User: The target is a serine/threonine protein kinase from Streptomycetaceae: MPTVARAFATAYAEHDAADGGDRSYADAGKRAARLAVGELATDLGQKRPGQEAPWAALRAHQTKQTVKVTSVEVPDGAPAPTPSTAFVRVVYVLTSKPKSGASERRSEQLALRLVHTKFGWRVAELPWA

The starting antibody Fv is: VH: EVQLVQSGAEVKKPGASVKVSCKASGYTFTSYSMHWVRQAPGQGLEWIGYINPPFLTTTYARKFQGRVTMTADTSTSTVYMELSSLRSEDTAVYYCARTDFTSFSAFDYWGQGTLVTVSS VL: DVQVTQSPSSLSASVGDRVTITCRSSQSLLDDTGYTSLSWYLHKPGKAPQLLIYEISKRASGVPDRFSGSGSGTDFTLTISSLQPEDFATYYCQQTYGSLRTFGQGTKVEIK

In silico complex, binder last:
């Protein structure tokens, strides 16, 4: 379960706007969709409104974003994990490195609801906590 | 308590459009998708599609592709469904319904329904 | 497109009867999508539908234990073990397949 949460957060947040990298901002969502199920997998696989400007900003400097997950924990007050479902918070550092210039780092977090399927754990929802 | 409150009944002519609202309360609006289901007189339930409020992404049943548009306003916790190029067979009660977080895609809460009548 | 067919379309029964309604899907829930399910709803005129069964066999909160669901693959059953006066209604199954939803055509349960 924590392994899937880490992999999902990484796929969801990393963008590679260098030449030969991602084709659009939506490529990250498409990668994350492979670790998701149901509506979330469908929604992540689509272009979302408002992605053109963030993508253009990354492309302008050929910025590569990488993720280092620092924790995966059940938040206080969240439903207790069961054999088939869990709610976790993933905390990660997002590093944005332009082709030229200084890197920027931000601490980010992501709330996930996971379900256990016949193919293992998958992310079902992104609650806006 | 979870409540879904829909806009009032509408009467439209063929070829017009209708926009039905569904205002949510009692839960975190951006944590659940909102679905639309209709029932024409003497017919069964028919799924139209859904919107995911945080992403504003939509998925529509093939039958409604090109005629339906769903939108959301997170500041008012309200979802809208607009159906265009109305025909008499679009006469139905239209329901909004929320997916149950713990039931993995079942509709646990429903709006009261909105009657849309299309008549010449 | 997924098709979901209920049988029978209607039935007449008396209080105390065992009632069985079937639902058949053109698409197996054992598919490789990893997220498929089947649910059952009760619908009375003038009211919104009410969830009875989710994930094939789990009762929703407040649903009496006379309601049970079973099945796998393409064939599913709702059983009412001892029909009560409040159970006369139309029943719908619904398949979830990925992000898509499909209702059966409904089964009307009428008093004999």

Expert: All structures and binding effects discussed here are computed, not measured.

User: Numbering sequentially along each chain, what does heavy F104P + light L30E do?

Expert: Heavy F104, in CDR-H3, rests against target R113, and light L30, in CDR-L1, makes a backbone hydrogen bond to target K118. The mutant is expected to be a stronger binder and becomes the current lead. Both new residues keep those contacts, which leaves the gain unexplained.

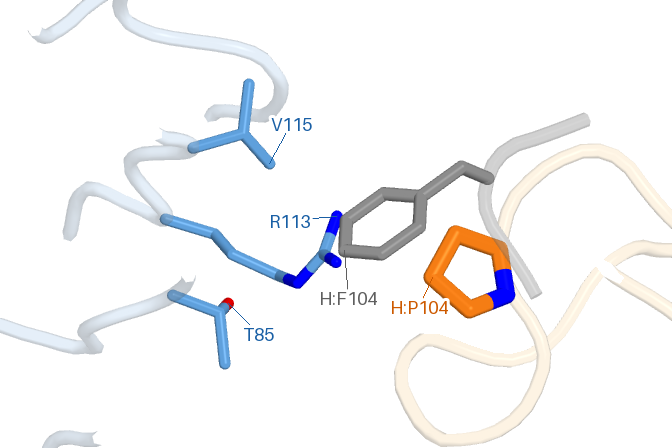
Heavy F104P is shown near target T85, R113 and V115, with the old side chain gray, the new one orange and target residues blue. The close-ups each come from a single predicted structure, whose polar contacts are dashed; the text counts only contacts that most of the models share.

User: What about heavy S31Y + light S99A?

Expert: Heavy S31, in CDR-H1, hydrogen-bonds to the backbone of target W128. Light S99, in CDR-L3, touches target E39 and T42, hydrogen-bonding to the latter. Predicted binding is about unchanged, so the current lead stays. The tyrosine lies against target P127 and W128, while the alanine keeps the packing without the bond. Added aromatic contact may offset the lost hydrogen bonds.

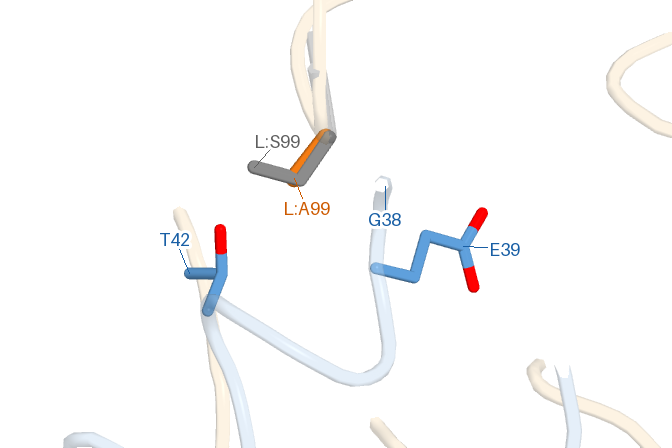
Light S99A is shown with target G38, E39 and T42.

User: And heavy H35K + heavy T58Y?

Expert: Heavy H35 hydrogen-bonds to target E39, and the backbone of heavy T58, in CDR-H2, to target Q46. The pair is predicted to impair binding severely, and no reliable pose emerges. Lysine complements glutamate in charge but may not reproduce histidine's geometry, or the tyrosine may be too bulky.

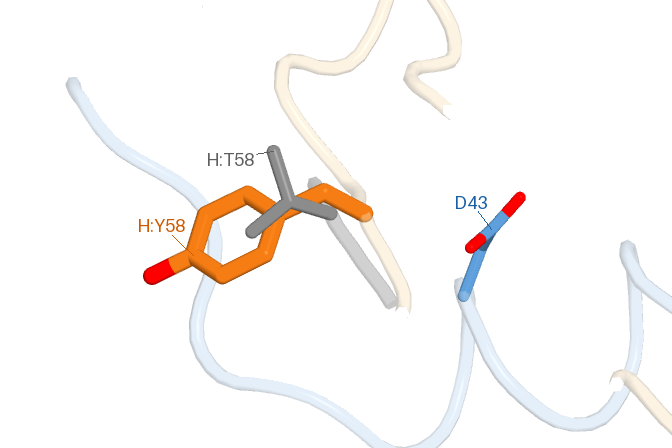
Heavy T58Y is overlaid on the earlier pose beside target D43.

User: How does heavy Y50S + heavy T59V fare?

Expert: Heavy Y50 lies against target E39 and D43 and hydrogen-bonds to D43; heavy T59 grazes target T42 and Q46. This mutant is far inferior by the score. Its placement is uncertain, but serine is probably too short to replace the tyrosine against this helix.

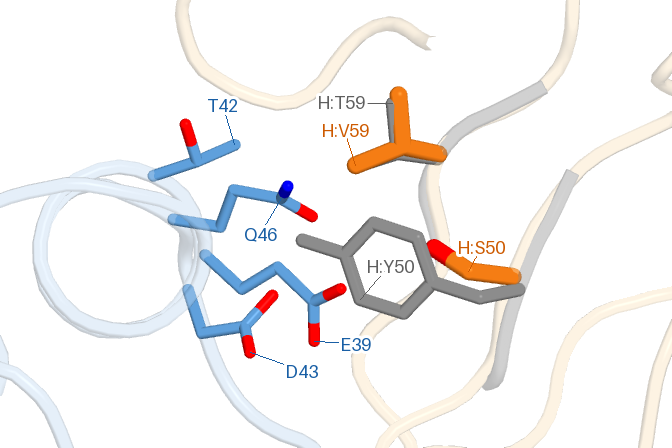
Heavy Y50S + heavy T59V is overlaid on the earlier pose with target E39, T42, D43 and Q46.

User: What happens with heavy D108A + light D32E?

Expert: Heavy D108, in CDR-H3, has no consistent target contact, while light D32 leans on target F119. A much weaker binder is expected, with no dependable pose. The heavy aspartate may support its loop's shape, or the longer glutamate may fit poorly.

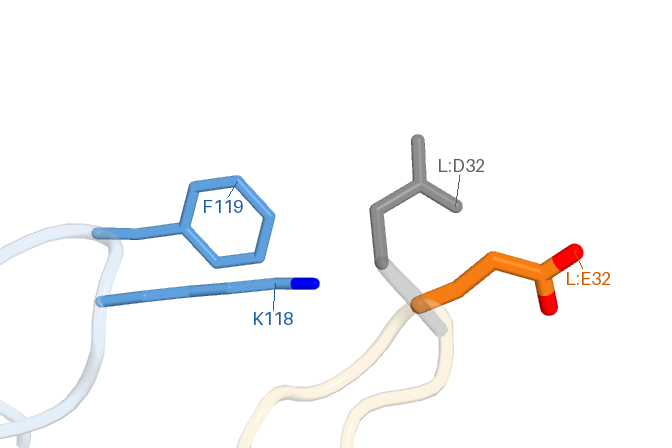
Light D32E appears beside target K118 and F119.

User: And heavy T30V + light D31L?

Expert: Heavy T30 only brushes target W128, as light D31 does target K118. These replacements are predicted to impair binding greatly, and the complex cannot be modelled confidently. Such faint contacts explain little, though both exchanges remove polar groups that might stabilize the loops.

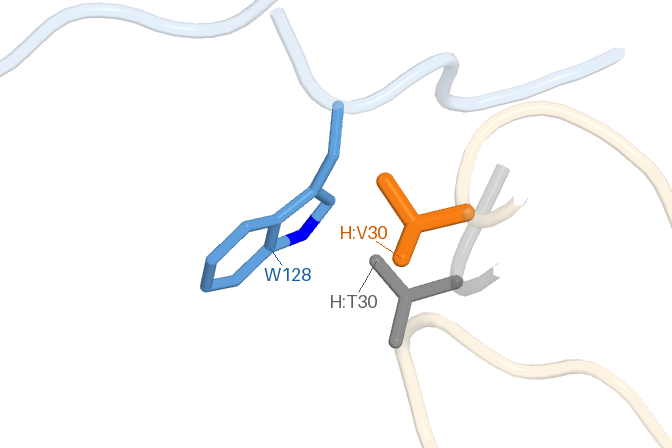
Heavy T30V appears beside target W128.

User: What does heavy L56V + light S99R do?

Expert: Heavy L56 sits against target P49, and light S99 against target E39 and T42. By the score, the mutant is far inferior, and its pose is unresolved. Arginine may be too large for the serine's space despite the nearby glutamate, though the shorter valine could also contribute.

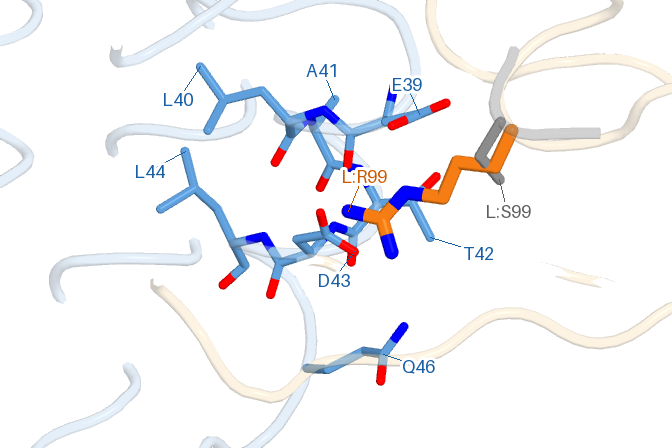
Light S99R is overlaid on the earlier pose near target E39, T42 and D43.

User: How about heavy S33M + heavy F55V?

Expert: Heavy S33 hydrogen-bonds to target E39, and heavy F55 nestles against target D43, L44 and R48. The mutant is expected to be a far weaker binder. There is no trustworthy pose, but losing the serine's hydroxyl or the ring's broad surface could each be costly.

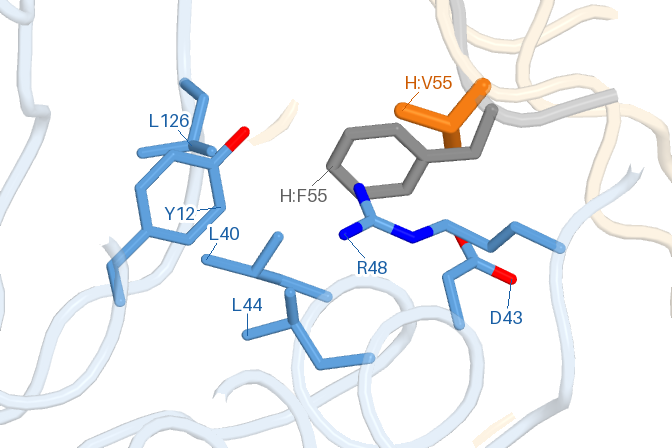
Heavy F55V is overlaid on the earlier pose among target L40, D43, L44 and R48.

User: And heavy L56T + light Y35F?

Expert: Heavy L56 contacts target P49, and light Y35, in CDR-L1, contacts target V37. Binding is predicted to be greatly impaired. Yet both contacts persist, and the phenylalanine also reaches target V115, so the contacts do not account for the drop.

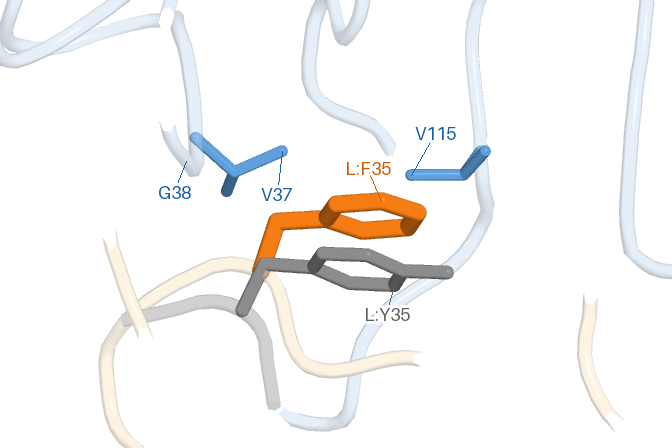
Light Y35F is shown with target V37, G38 and V115.

User: What comes of heavy S31D + heavy Y50K?

Expert: Heavy S31 bonds to the backbone of target W128, and heavy Y50 spans target E39 and D43. The result is far inferior by the score. The aspartate touches target P127 and bonds backbone to backbone with W128, while the lysine forms salt bridges with target E39 and D43.

However, the pose shifts. Heavy F101, heavy P104 and light T33 gain contacts with target A111, E125 and V37, respectively, but heavy S33 and H35 lose their hydrogen bonds to target E39, and heavy N52 loses its bond to target D43. The salt bridges apparently cannot make up for that network.

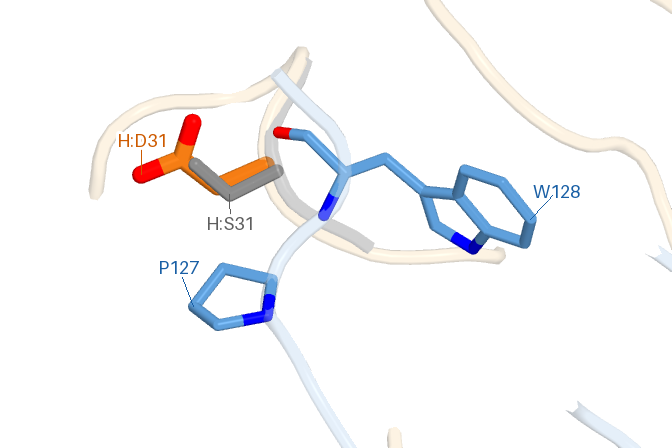
Heavy S31D is shown with target P127 and W128, the old binder overlaid on the new pose.

User: What about heavy F101W + light S99T?

Expert: Heavy F101, in CDR-H3, skims target R113 and E125; light S99 hydrogen-bonds to target T42. A much weaker binder is expected, without a reliable pose. Threonine retains a hydroxyl, so crowding by its methyl group or by the larger tryptophan is a plausible cause.

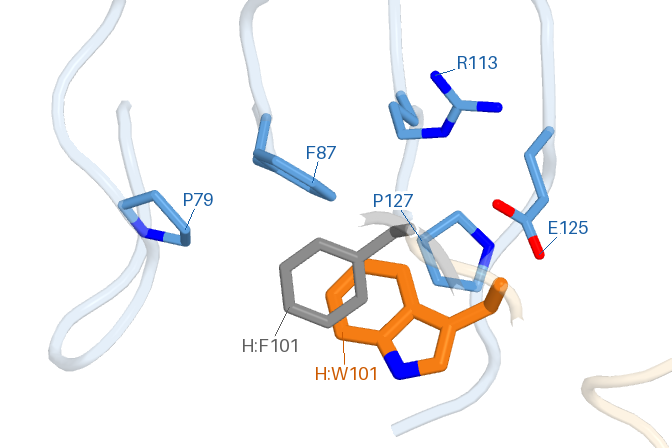
Heavy F101W appears among target F87, R113, E125 and P127.

User: And heavy F101Y + light Y35A?

Expert: Heavy F101 lightly touches target R113 and E125, and light Y35 rests on target V37. This mutant is inferior by the score. Those contacts survive, but light D32 loses target F119. Removing the light-chain ring may let CDR-L1 settle differently.

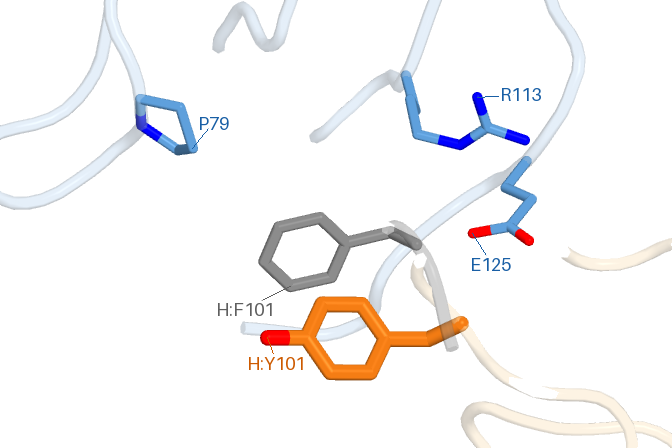
Heavy F101Y appears with target P79, R113 and E125.

User: How does heavy D108A + light D31S fare?

Expert: Heavy D108 has no regular partner on the target, and light D31 just reaches target K118. The pair is predicted to impair binding severely, leaving the pose uncertain. Both mutants with heavy D108A fare badly, as do both that replace light D31, suggesting structural or electrostatic roles, though neither position is tested alone.

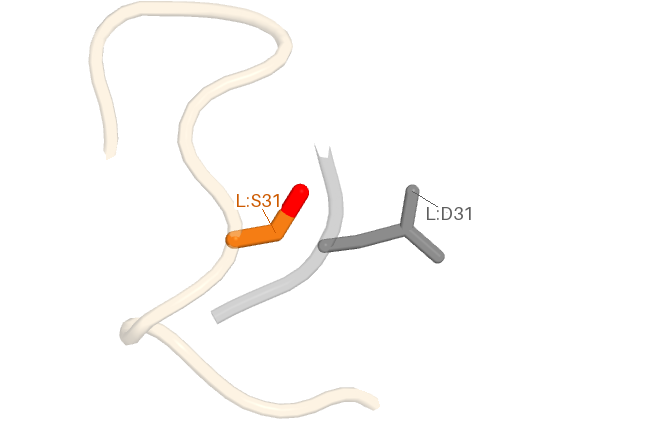
Light D31S is shown with no target residue close enough to draw.

User: What does heavy F55Y + light G98E do?

Expert: Heavy F55 meets target D43, L44 and R48, while light G98, in CDR-L3, grazes target G38 and E39. The mutant is expected to be a far weaker binder and cannot be placed confidently. The added hydroxyl may not fit, or target E39 may repel the new glutamate.

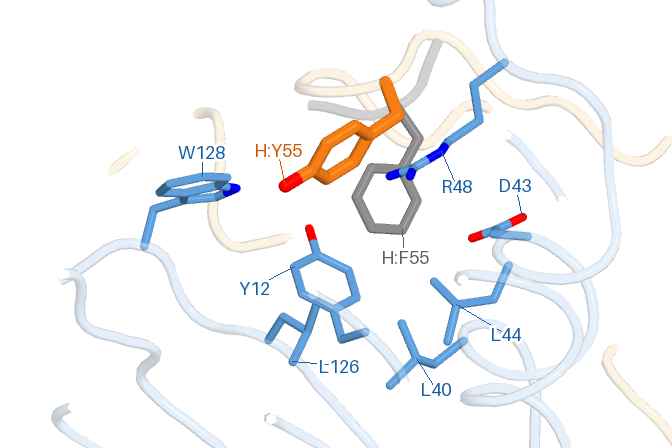
Heavy F55Y is overlaid on the earlier pose among target L40, D43, L44 and R48.

User: And light Y35L + light G98L?

Expert: Light Y35 touches target V37, with light G98 at the edge of target G38 and E39. By the score this is far inferior, and no dependable pose results. Both mutants replacing the glycine suffer, so its smallness or flexibility may matter, but so may the tyrosine.

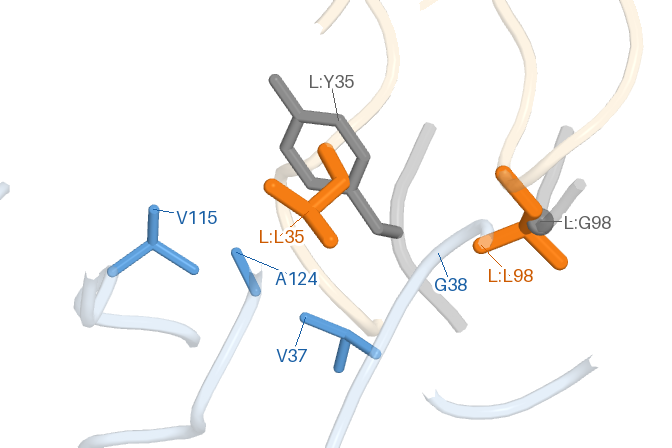
Light Y35L + light G98L is shown with target V37, G38, V115 and A124.

User: What happens with heavy L56G + heavy P104F?

Expert: Heavy L56 contacts target P49, and heavy P104 contacts target R113. The replacements are predicted to impair binding. Glycine hardly reaches target P49, while the restored phenylalanine touches target R113 and V115. Elsewhere, heavy F55 gains target W128 and light D32 loses target F119. Losing leucine's packing or proline's rigidity may outweigh the added contacts.

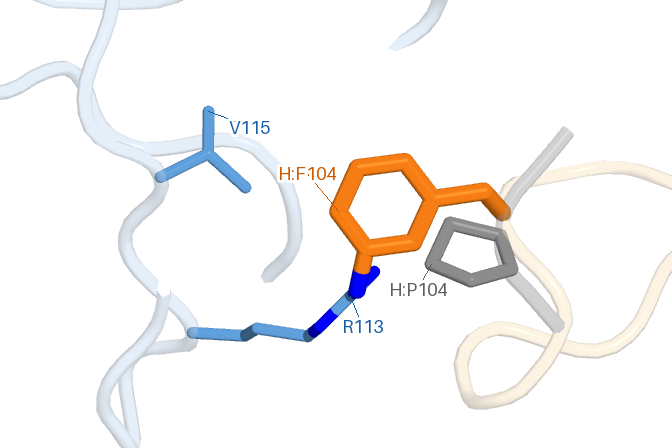
Heavy P104F appears beside target R113 and V115.

User: How about heavy S31Y + heavy P54K?

Expert: Heavy S31 hydrogen-bonds to the backbone of target W128; heavy P54, in CDR-H2, has no lasting target contact. This mutant is predicted to improve binding and becomes the current lead. The tyrosine lies against target W128, the lysine brushes target Y12, and light D32 loses target F119. Aromatic packing may help, but heavy S31Y gives no net gain alongside light S99A, so neither replacement can take sole credit.

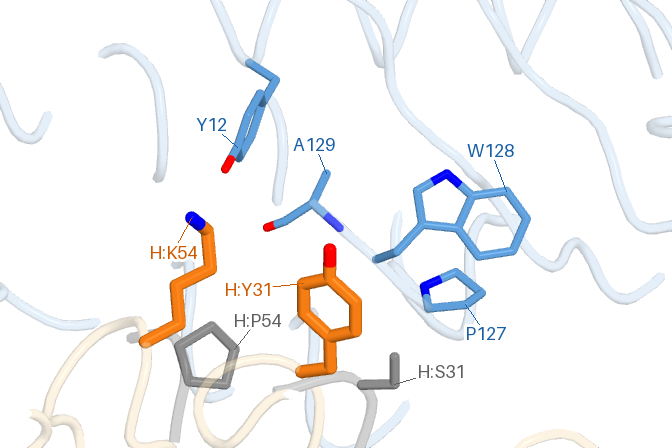
Heavy S31Y + heavy P54K is shown with target Y12, P127, W128 and A129.

User: Which design is best overall?

Expert: The one carrying heavy S31Y + heavy P54K + heavy F104P + light L30E is expected to be a stronger binder than the start, with a moderately confident interface. Its sequence is: VH: EVQLVQSGAEVKKPGASVKVSCKASGYTFTYYSMHWVRQAPGQGLEWIGYINPKFLTTTYARKFQGRVTMTADTSTSTVYMELSSLRSEDTAVYYCARTDFTSPSAFDYWGQGTLVTVSS VL: DVQVTQSPSSLSASVGDRVTITCRSSQSLEDDTGYTSLSWYLHKPGKAPQLLIYEISKRASGVPDRFSGSGSGTDFTLTISSLQPEDFATYYCQQTYGSLRTFGQGTKVEIK

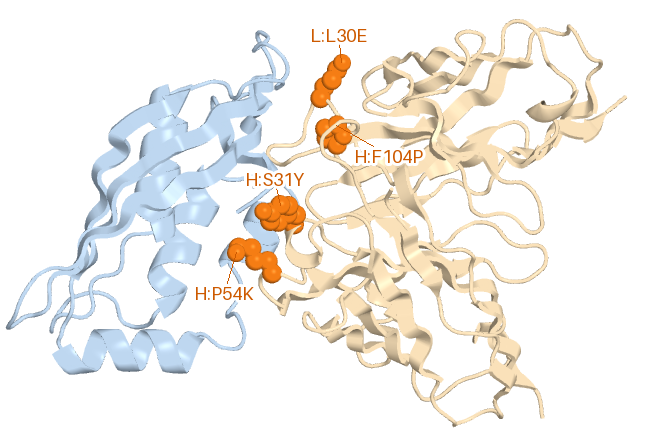
The final complex shows the target in pale blue, the binder in pale orange and side chains that differ from the start as orange spheres.

User: What does this target want from a binder?

Expert: The predictions favor a precise polar network around the target's acidic helix. Target E39 takes hydrogen bonds from heavy S33 and H35 and a salt bridge from light R101, while target D43 takes hydrogen bonds from heavy Y50, N52 and T57.

Around this core, they favor phenylalanine at heavy 55 against target L44 and R48, leucine at heavy 56 against target P49, and tyrosine at light 35 against target V37. The best design also sets heavy Y31 against target W128 and heavy P104 against target R113.

Because the replacements come in pairs, individual preferences remain inferences. Still, the predictions favor keeping light 98 and 99 small and retaining heavy D108 and light D31. They argue against shrinking the central aromatic residues, and against swapping the network's hydrogen-bond donors for lysine merely to match the target's charge.